User: What surface does this 65-residue minibinder cover on its target, a bacterial uroporphyrin-III methyltransferase?

Target sequence: MSTTIPADNIRLKRAYEKPADTDGVRILVDRLWPRGVSKEAAALDQWMKDIAPSSALRKWFGHDPARWPEFQQRYEVELRDHSEQLAELRAAARKGPITLVYSAHDEQHNDAVVLRRLLLGRKPAA

Starting binder sequence: MRRPLNEEEREYLRNFLRNMAARLFLFAAFAGNMSPEEREDYFEAFERRRRQGLEKLEQLRRANQ

Predicted starting complex, target first:
Amino acid sequence: MSTTIPADNIRLKRAYEKPADTDGVRILVDRLWPRGVSKEAAALDQWMKDIAPSSALRKWFGHDPARWPEFQQRYEVELRDHSEQLAELRAAARKGPITLVYSAHDEQHNDAVVLRRLLLGRKPAA
Amino acid sequence: MRRPLNEEEREYLRNFLRNMAARLFLFAAFAGNMSPEEREDYFEAFERRRRQGLEKLEQLRRANQ
Repeated sequence: MSTTIPADNIRLKRAYEKPADTDGVRILVDRLWPRGVSKEAAALDQWMKDIAPSSALRKWFGHDPARWPEFQQRYEVELRDHSEQLAELRAAARKGPITLVYSAHDEQHNDAVVLRRLLLGRKPAA
Repeated sequence: MRRPLNEEEREYLRNFLRNMAARLFLFAAFAGNMSPEEREDYFEAFERRRRQGLEKLEQLRRANQ
């Protein structure tokens, strides 16, 4: 039985981008609701706020690129406490595309990037 | 009755059903951590997507006639 998740089945999209049918299941993975985005515009299927980094980790990171390598490590440690949620996300991604929705301006250095990489079983980027 | 679905329409339906099944799977996995309001919001969104998906299938069938 295949346990491999196609990389294209776990997608990332900013909450400020227009939803598309190709997004599949749309899941918000931020702790805080995106400012200025109505519920209708977000078109979310679910808000999984508990999988987001802790408030302390998020505030410590503060979008500082110099802290990105350590942020990734610390967030992956936090995600060990969410193994059931990770397993269910993987199972859903095997069935069809899911889109992790996030609000951060930096599209390369945010929690959704780390979560996607962990779900796909890939090594952290340096 | 109505003609059988063509290949394009069947592919659309398969993708639609796959996405709906994934939504039900995730609901079942996380429902215990949802408030009653979050569960209601989820069901309303689910029903909306079901209706919209079937309406798009009808639009596709009409365009193919």

Advisor: It covers a helix face bearing the target's Glu88, Ala91, Ala92 and Lys95, a strand around Val25, and neighbouring loops, including the one from Ala43 to Met48. The binder's first helix lies against the helix face and strand, while its second reaches the target's Asp21, Lys39 and Asp45. Every structure and binding outcome here is a computational prediction rather than a measurement. Each design is compared with the parent sequence, the best one up to that point.

User: What happens on changing the binder's lysine 56 to arginine?

Advisor: Computed binding holds level. Lys56, on the second helix, forms a salt bridge with the target's Asp21, and arginine, also positive, makes the same bridge. The parent sequence keeps lysine.

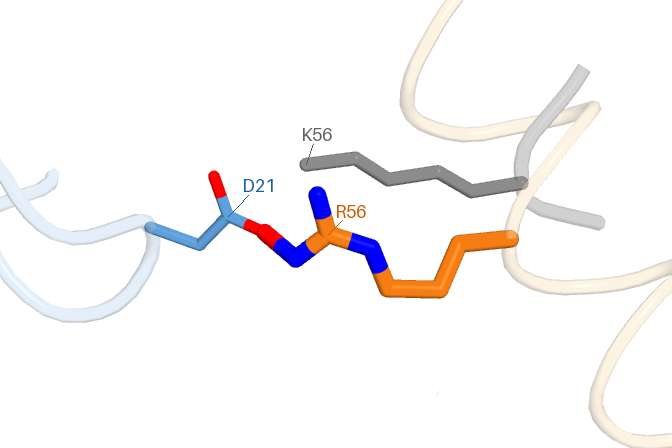
Lysine 56 to arginine beside the target's Asp21, with the old side chain gray, the new one orange and target residues blue. Each close-up shows one of several predicted models, with close polar atoms joined by dashes; a bond that most other predictions lack is treated as absent in the text.

User: And leucine 26 to phenylalanine?

Advisor: Computed binding goes down, so leucine stays. Leu26, on the binder's first helix, rests against the target's Ala92. The phenylalanine design cannot be placed reliably on the target, so it is only an inference that the rigid ring is too bulky for this spot.

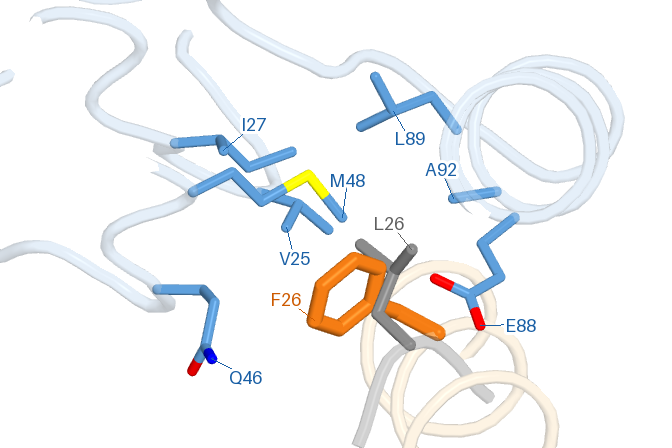
Leucine 26 to phenylalanine, with target residues including Val25, Ile27 and Ala92.

User: What about lysine 56 to serine?

Advisor: There is little change in computed binding. The short, neutral serine loses the salt bridge and only grazes the target's Asp21, which suggests that the bridge contributes little. Lys56 remains.

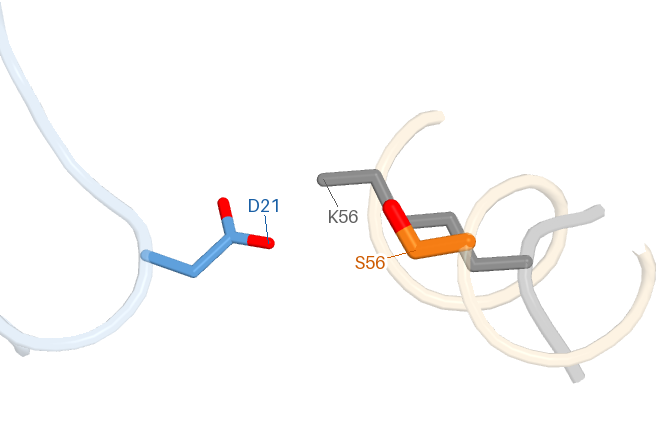
Lysine 56 to serine beside the target's Asp21.

User: How does arginine 49 to lysine fare?

Advisor: Computed binding goes up, and this design becomes the parent sequence. Arg49, on the second helix, forms a salt bridge with the target's Asp45 and a hydrogen bond to its Ala43 backbone, but sits close to the target's positive Arg26. Lysine keeps both bonds, settles against Ala43 and no longer approaches Arg26 so closely. Less charge repulsion is a plausible reason for the gain.

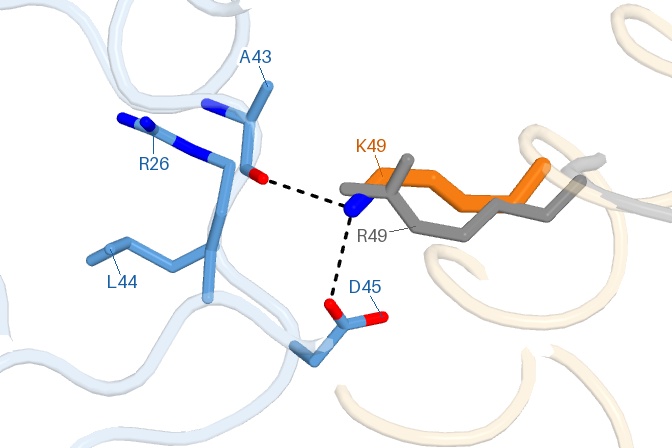
Arginine 49 to lysine, with the target's Arg26, Ala43, Leu44 and Asp45.

User: And lysine 49 to glutamate?

Advisor: That sends computed binding far down, and lysine is kept. No dependable arrangement of the complex emerges. A carboxylate cannot donate lysine's hydrogen bond to the target's Ala43 backbone, and it probably repels Asp45, the former salt bridge partner.

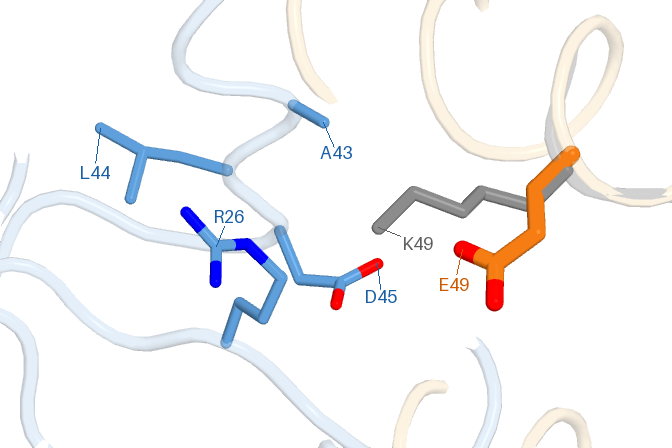
Lysine 49 to glutamate, laid onto the parent sequence's pose, with the target's Arg26, Ala43 and Asp45.

User: What does arginine 23 to valine do?

Advisor: Computed binding goes down. From the first helix, Arg23 lies against the target's Val25 and Asp45, forms a salt bridge with Asp45 and hydrogen-bonds to the Gly24 backbone. Valine keeps the packing but makes neither polar bond, a likely cause of the drop. Other contacts shift too, with the binder's Lys49 moving its hydrogen bond from the target's Ala43 to Gly24. Arginine stays.

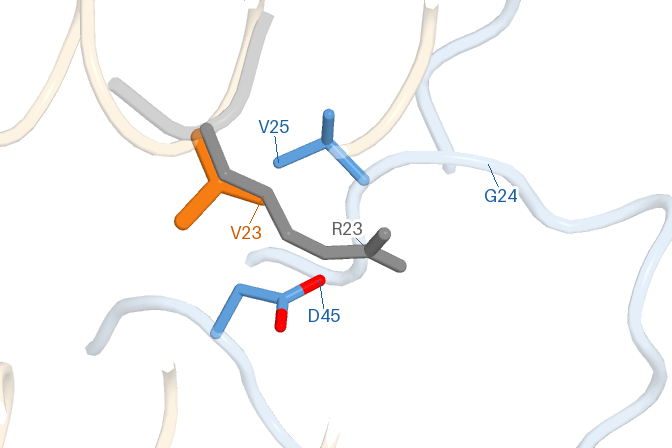
Arginine 23 to valine, with the target's Gly24, Val25 and Asp45.

User: What about arginine 18 to methionine?

Advisor: Computed binding goes down sharply, so the substitution is dropped. Arg18, on the first helix, leans on the target's Lys95, whereas the methionine design has no reliable placement. Methionine is long and flexible but lacks the charged tip. The modest contact with Lys95 does not explain so large a loss.

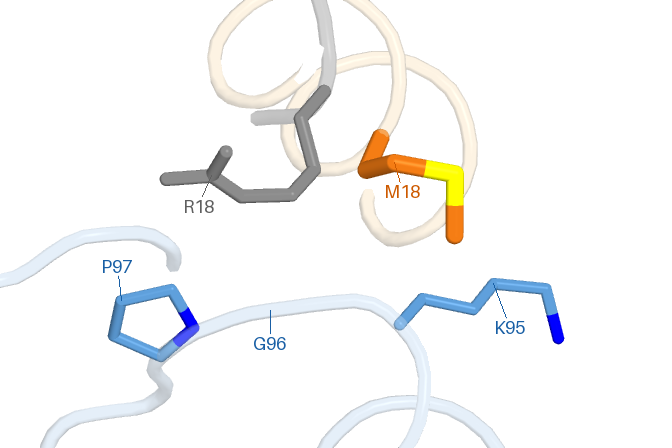
Arginine 18 to methionine, with the target's Lys95, Gly96 and Pro97.

User: And tyrosine 42 to tryptophan?

Advisor: With this substitution computed binding goes up, and Trp42 joins the parent sequence. Tyr42, on the second helix, simply rests against the target's Asp45. Tryptophan hydrogen-bonds to that residue's backbone, presumably through its indole NH, which may hold the loop more precisely. Meanwhile the binder's Leu26 trades contact with the target's Val25 for Glu88.

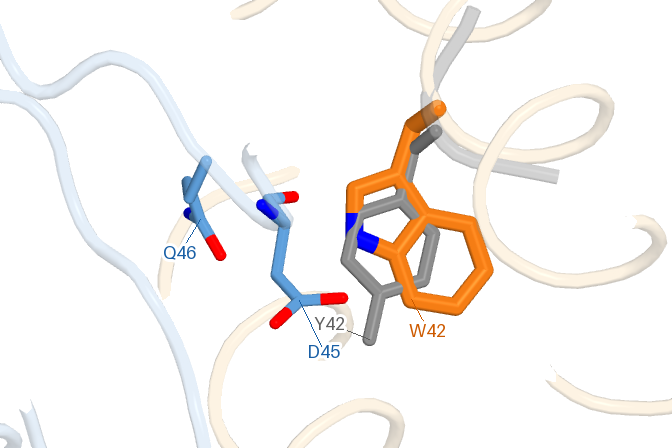
Tyrosine 42 to tryptophan, with the target's Asp45 and Gln46.

User: How does asparagine 19 to histidine turn out?

Advisor: Computed binding goes a long way down, and asparagine stays. Asn19, on the first helix, only brushes the target's Asp21, Gly24, Val25 and Pro97. With histidine, the prediction settles on no trustworthy complex. The larger ring may not fit among those neighbours, though such light contacts leave the cause uncertain.

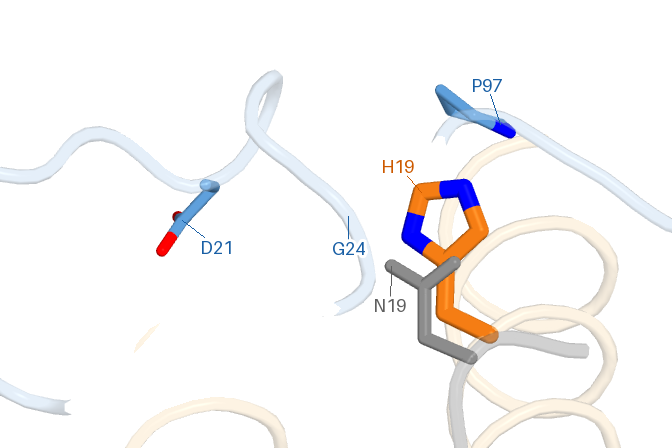
Asparagine 19 to histidine, with the target's Asp21, Gly24 and Pro97.

User: What about phenylalanine 30 to glutamine?

Advisor: Computed binding is about the same. Phe30, on the first helix, lies against the target's Met48, Gln85 and Glu88. Glutamine instead touches Gln46 and hydrogen-bonds to Glu88, while the binder's Phe25 and Leu26 gain contact with the target's Lys95 and Ile27, respectively. These gains may offset the lost ring. The parent sequence keeps Phe30.

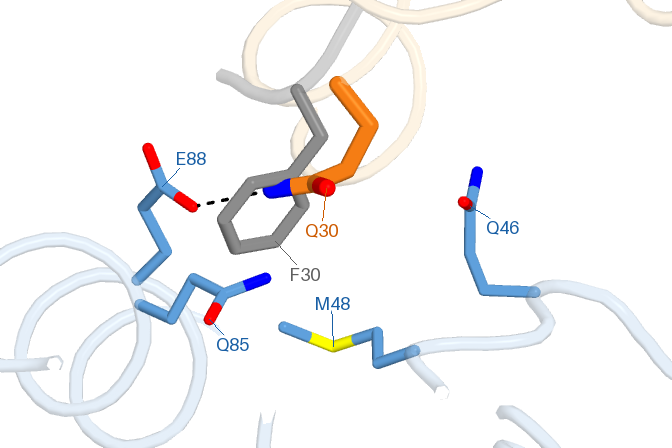
Phenylalanine 30 to glutamine, with the target's Gln46, Met48, Gln85 and Glu88.

User: And lysine 49 to arginine, now that Trp42 is present?

Advisor: Computed binding goes down, so Lys49 is retained. Arginine still bonds to the target's Ala43 backbone and Asp45, but loses the snug contact with Ala43 and again brings its charge near the target's Arg26. The preference for lysine holds with either aromatic residue at binder position 42.

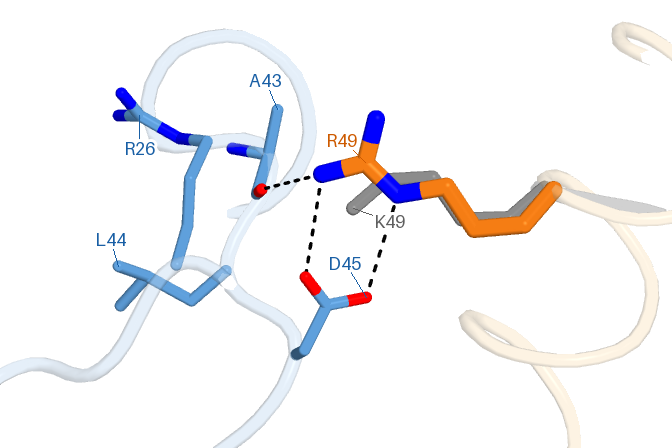
Lysine 49 to arginine, with the target's Arg26, Ala43, Leu44 and Asp45.

User: What does alanine 22 to isoleucine do?

Advisor: Computed binding goes up, and the substitution is carried forward. Ala22, on the first helix, scarcely reaches the target's Val25. Isoleucine fits against Val25, Ala92, Lys95 and Gly96, so its branched hydrocarbon appears to fill space between the target's strand and helix. The binder's Arg18 also gains contact with the target's Pro97, and Phe25 with Lys95, while Leu26 loses Glu88.

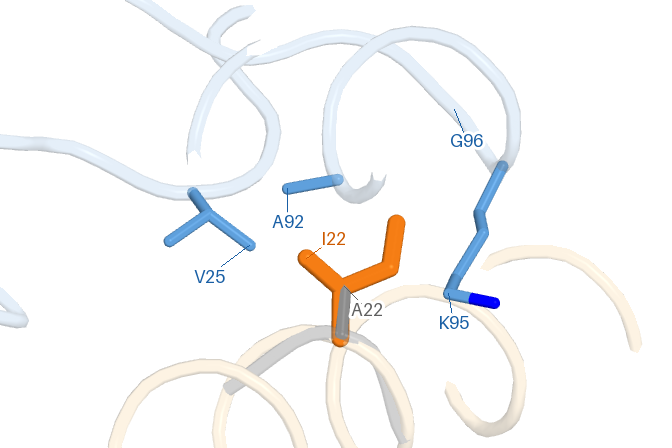
Alanine 22 to isoleucine, with the target's Val25, Ala92, Lys95 and Gly96.

User: How about glutamate 47 to arginine?

Advisor: The charge reversal leaves computed binding essentially unchanged. Neither side chain makes a lasting contact with the target from this second-helix position, which probably explains the indifference. Glu47 stays.

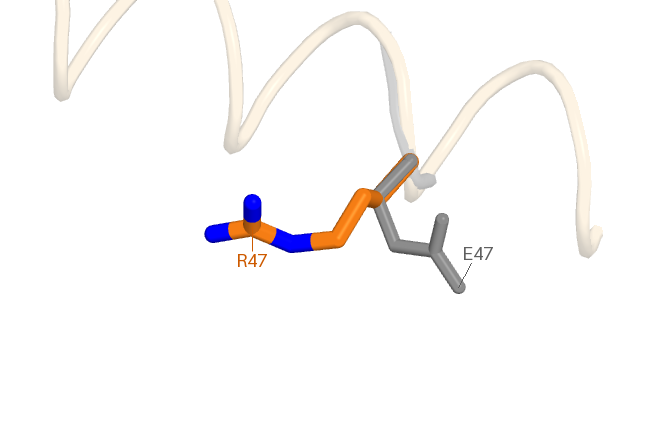
Glutamate 47 to arginine, with no target residue near enough to draw.

User: And phenylalanine 30 to serine?

Advisor: Computed binding holds steady, and Phe30 remains. Serine gives up the ring's contacts with the target's Met48, Gln85 and Glu88, but hydrogen-bonds to Gln46, and the binder's Leu26 picks up contact with Glu88. A small polar residue can apparently stand in for the aromatic one.

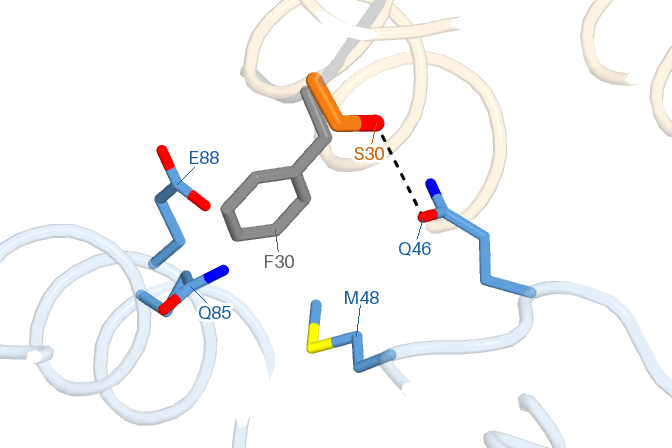
Phenylalanine 30 to serine, with the target's Gln46, Met48, Gln85 and Glu88.

User: What does phenylalanine 30 to glutamine do with Ile22 in place?

Advisor: Again computed binding hardly moves, so the parent sequence stands. Glutamine replaces the ring's packing with a hydrogen bond to the target's Glu88. The binder's Leu26 gains contact with the target's Ile27 and Gln46, including a backbone hydrogen bond to the latter, while the binder's Met34 leaves Gln46. This patch seems to accept several comparable arrangements.

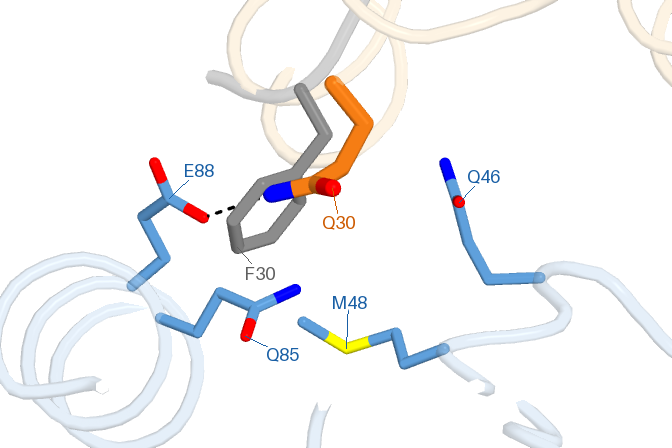
Phenylalanine 30 to glutamine, shown with the target's Gln46, Met48, Gln85 and Glu88.

User: What about asparagine 19 to threonine?

Advisor: This design shows about the same computed binding. Threonine sits against the target's Gly24, which asparagine only brushes, but the binder's Arg23 loses its hydrogen bond to Gly24, and Arg18 loses the target's Pro97. The gain and losses may cancel. Asn19 is kept.

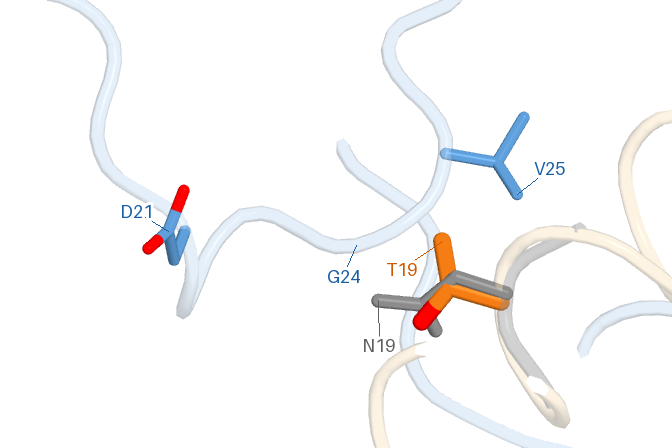
Asparagine 19 to threonine, with the target's Asp21, Gly24 and Val25.

User: And asparagine 19 to serine?

Advisor: Here computed binding goes down, and asparagine stays. Serine still grazes the target's Gly24 and Val25 but no longer Asp21, and the binder's Arg18 shifts from the target's Pro97 to Lys95. The threonine design also loses Pro97, so that alone is an unlikely cause. Size may matter, with serine too small, histidine too large, and asparagine and threonine in between.

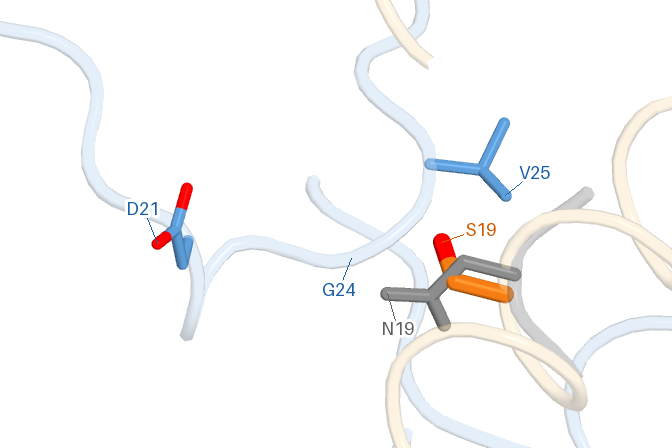
Asparagine 19 to serine, with the target's Asp21, Gly24 and Val25.

User: How does arginine 18 to phenylalanine fare?

Advisor: Computed binding goes down steeply, so Arg18 remains. Arginine lies against the target's Pro97, whereas phenylalanine meets Lys95, a swap that hardly accounts for the size of the drop. Since methionine also fares badly, arginine's charge or polar tip may matter in a way the contacts do not show.

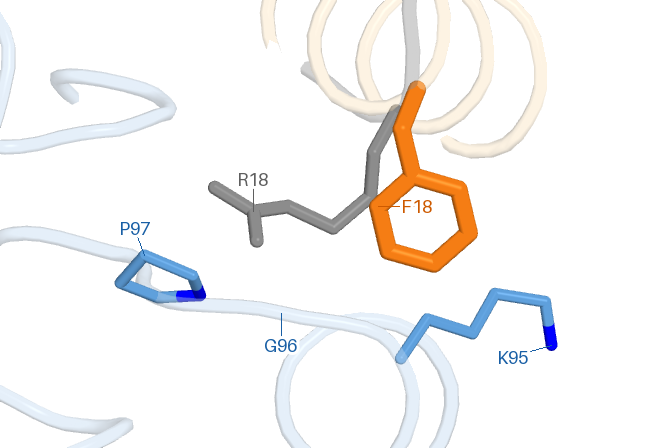
Arginine 18 to phenylalanine, with the target's Lys95, Gly96 and Pro97.

User: Which design is best overall?

Advisor: It is the one combining arginine 49 to lysine, tyrosine 42 to tryptophan and alanine 22 to isoleucine. Its computed binding is far above that of the starting design, and its interface is predicted with confidence.

Its sequence is: MRRPLNEEEREYLRNFLRNMAIRLFLFAAFAGNMSPEEREDWFEAFERKRRQGLEKLEQLRRANQ

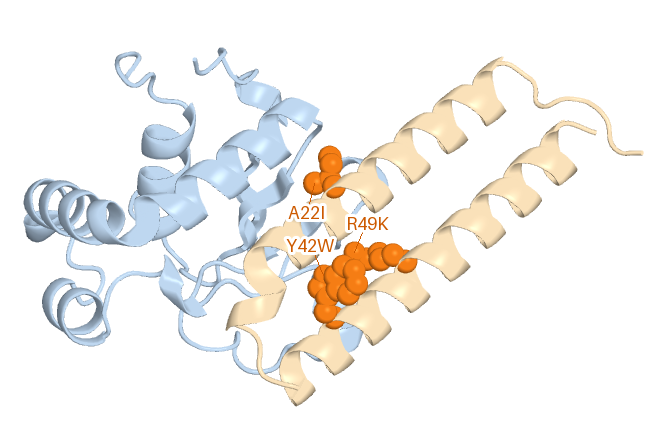
The whole final complex, with the target pale blue, the binder pale orange and the side chains that differ from the start as orange spheres.

User: What does this target want from a binder?

Advisor: On the binder's first helix, the predictions favor a branched hydrophobic residue, Ile22, reaching the target's Val25, Ala92, Lys95 and Gly96, with leucine beside it at position 26. The binder's Phe25 and Ala29 also cover the target's helix, though no substitution tests them. Arginine is favored at position 18, and a mid-sized polar residue, asparagine or threonine, at 19.

Around the target's Asp45, the predictions favor positive charges and hydrogen bond donors. The binder's Arg23 and Lys49 form salt bridges with it while bonding to the target's backbone at Gly24 and Ala43, and Trp42 bonds to the backbone of Asp45 itself.

They disfavor methionine or phenylalanine at binder position 18, histidine or serine at 19, valine at 23 and phenylalanine at 26. At 49, a negative charge costs a great deal of computed binding, and even arginine trails lysine, probably because of the target's nearby Arg26. Binder positions 30, 47 and 56 tolerate the substitutions tried, with little change in computed binding.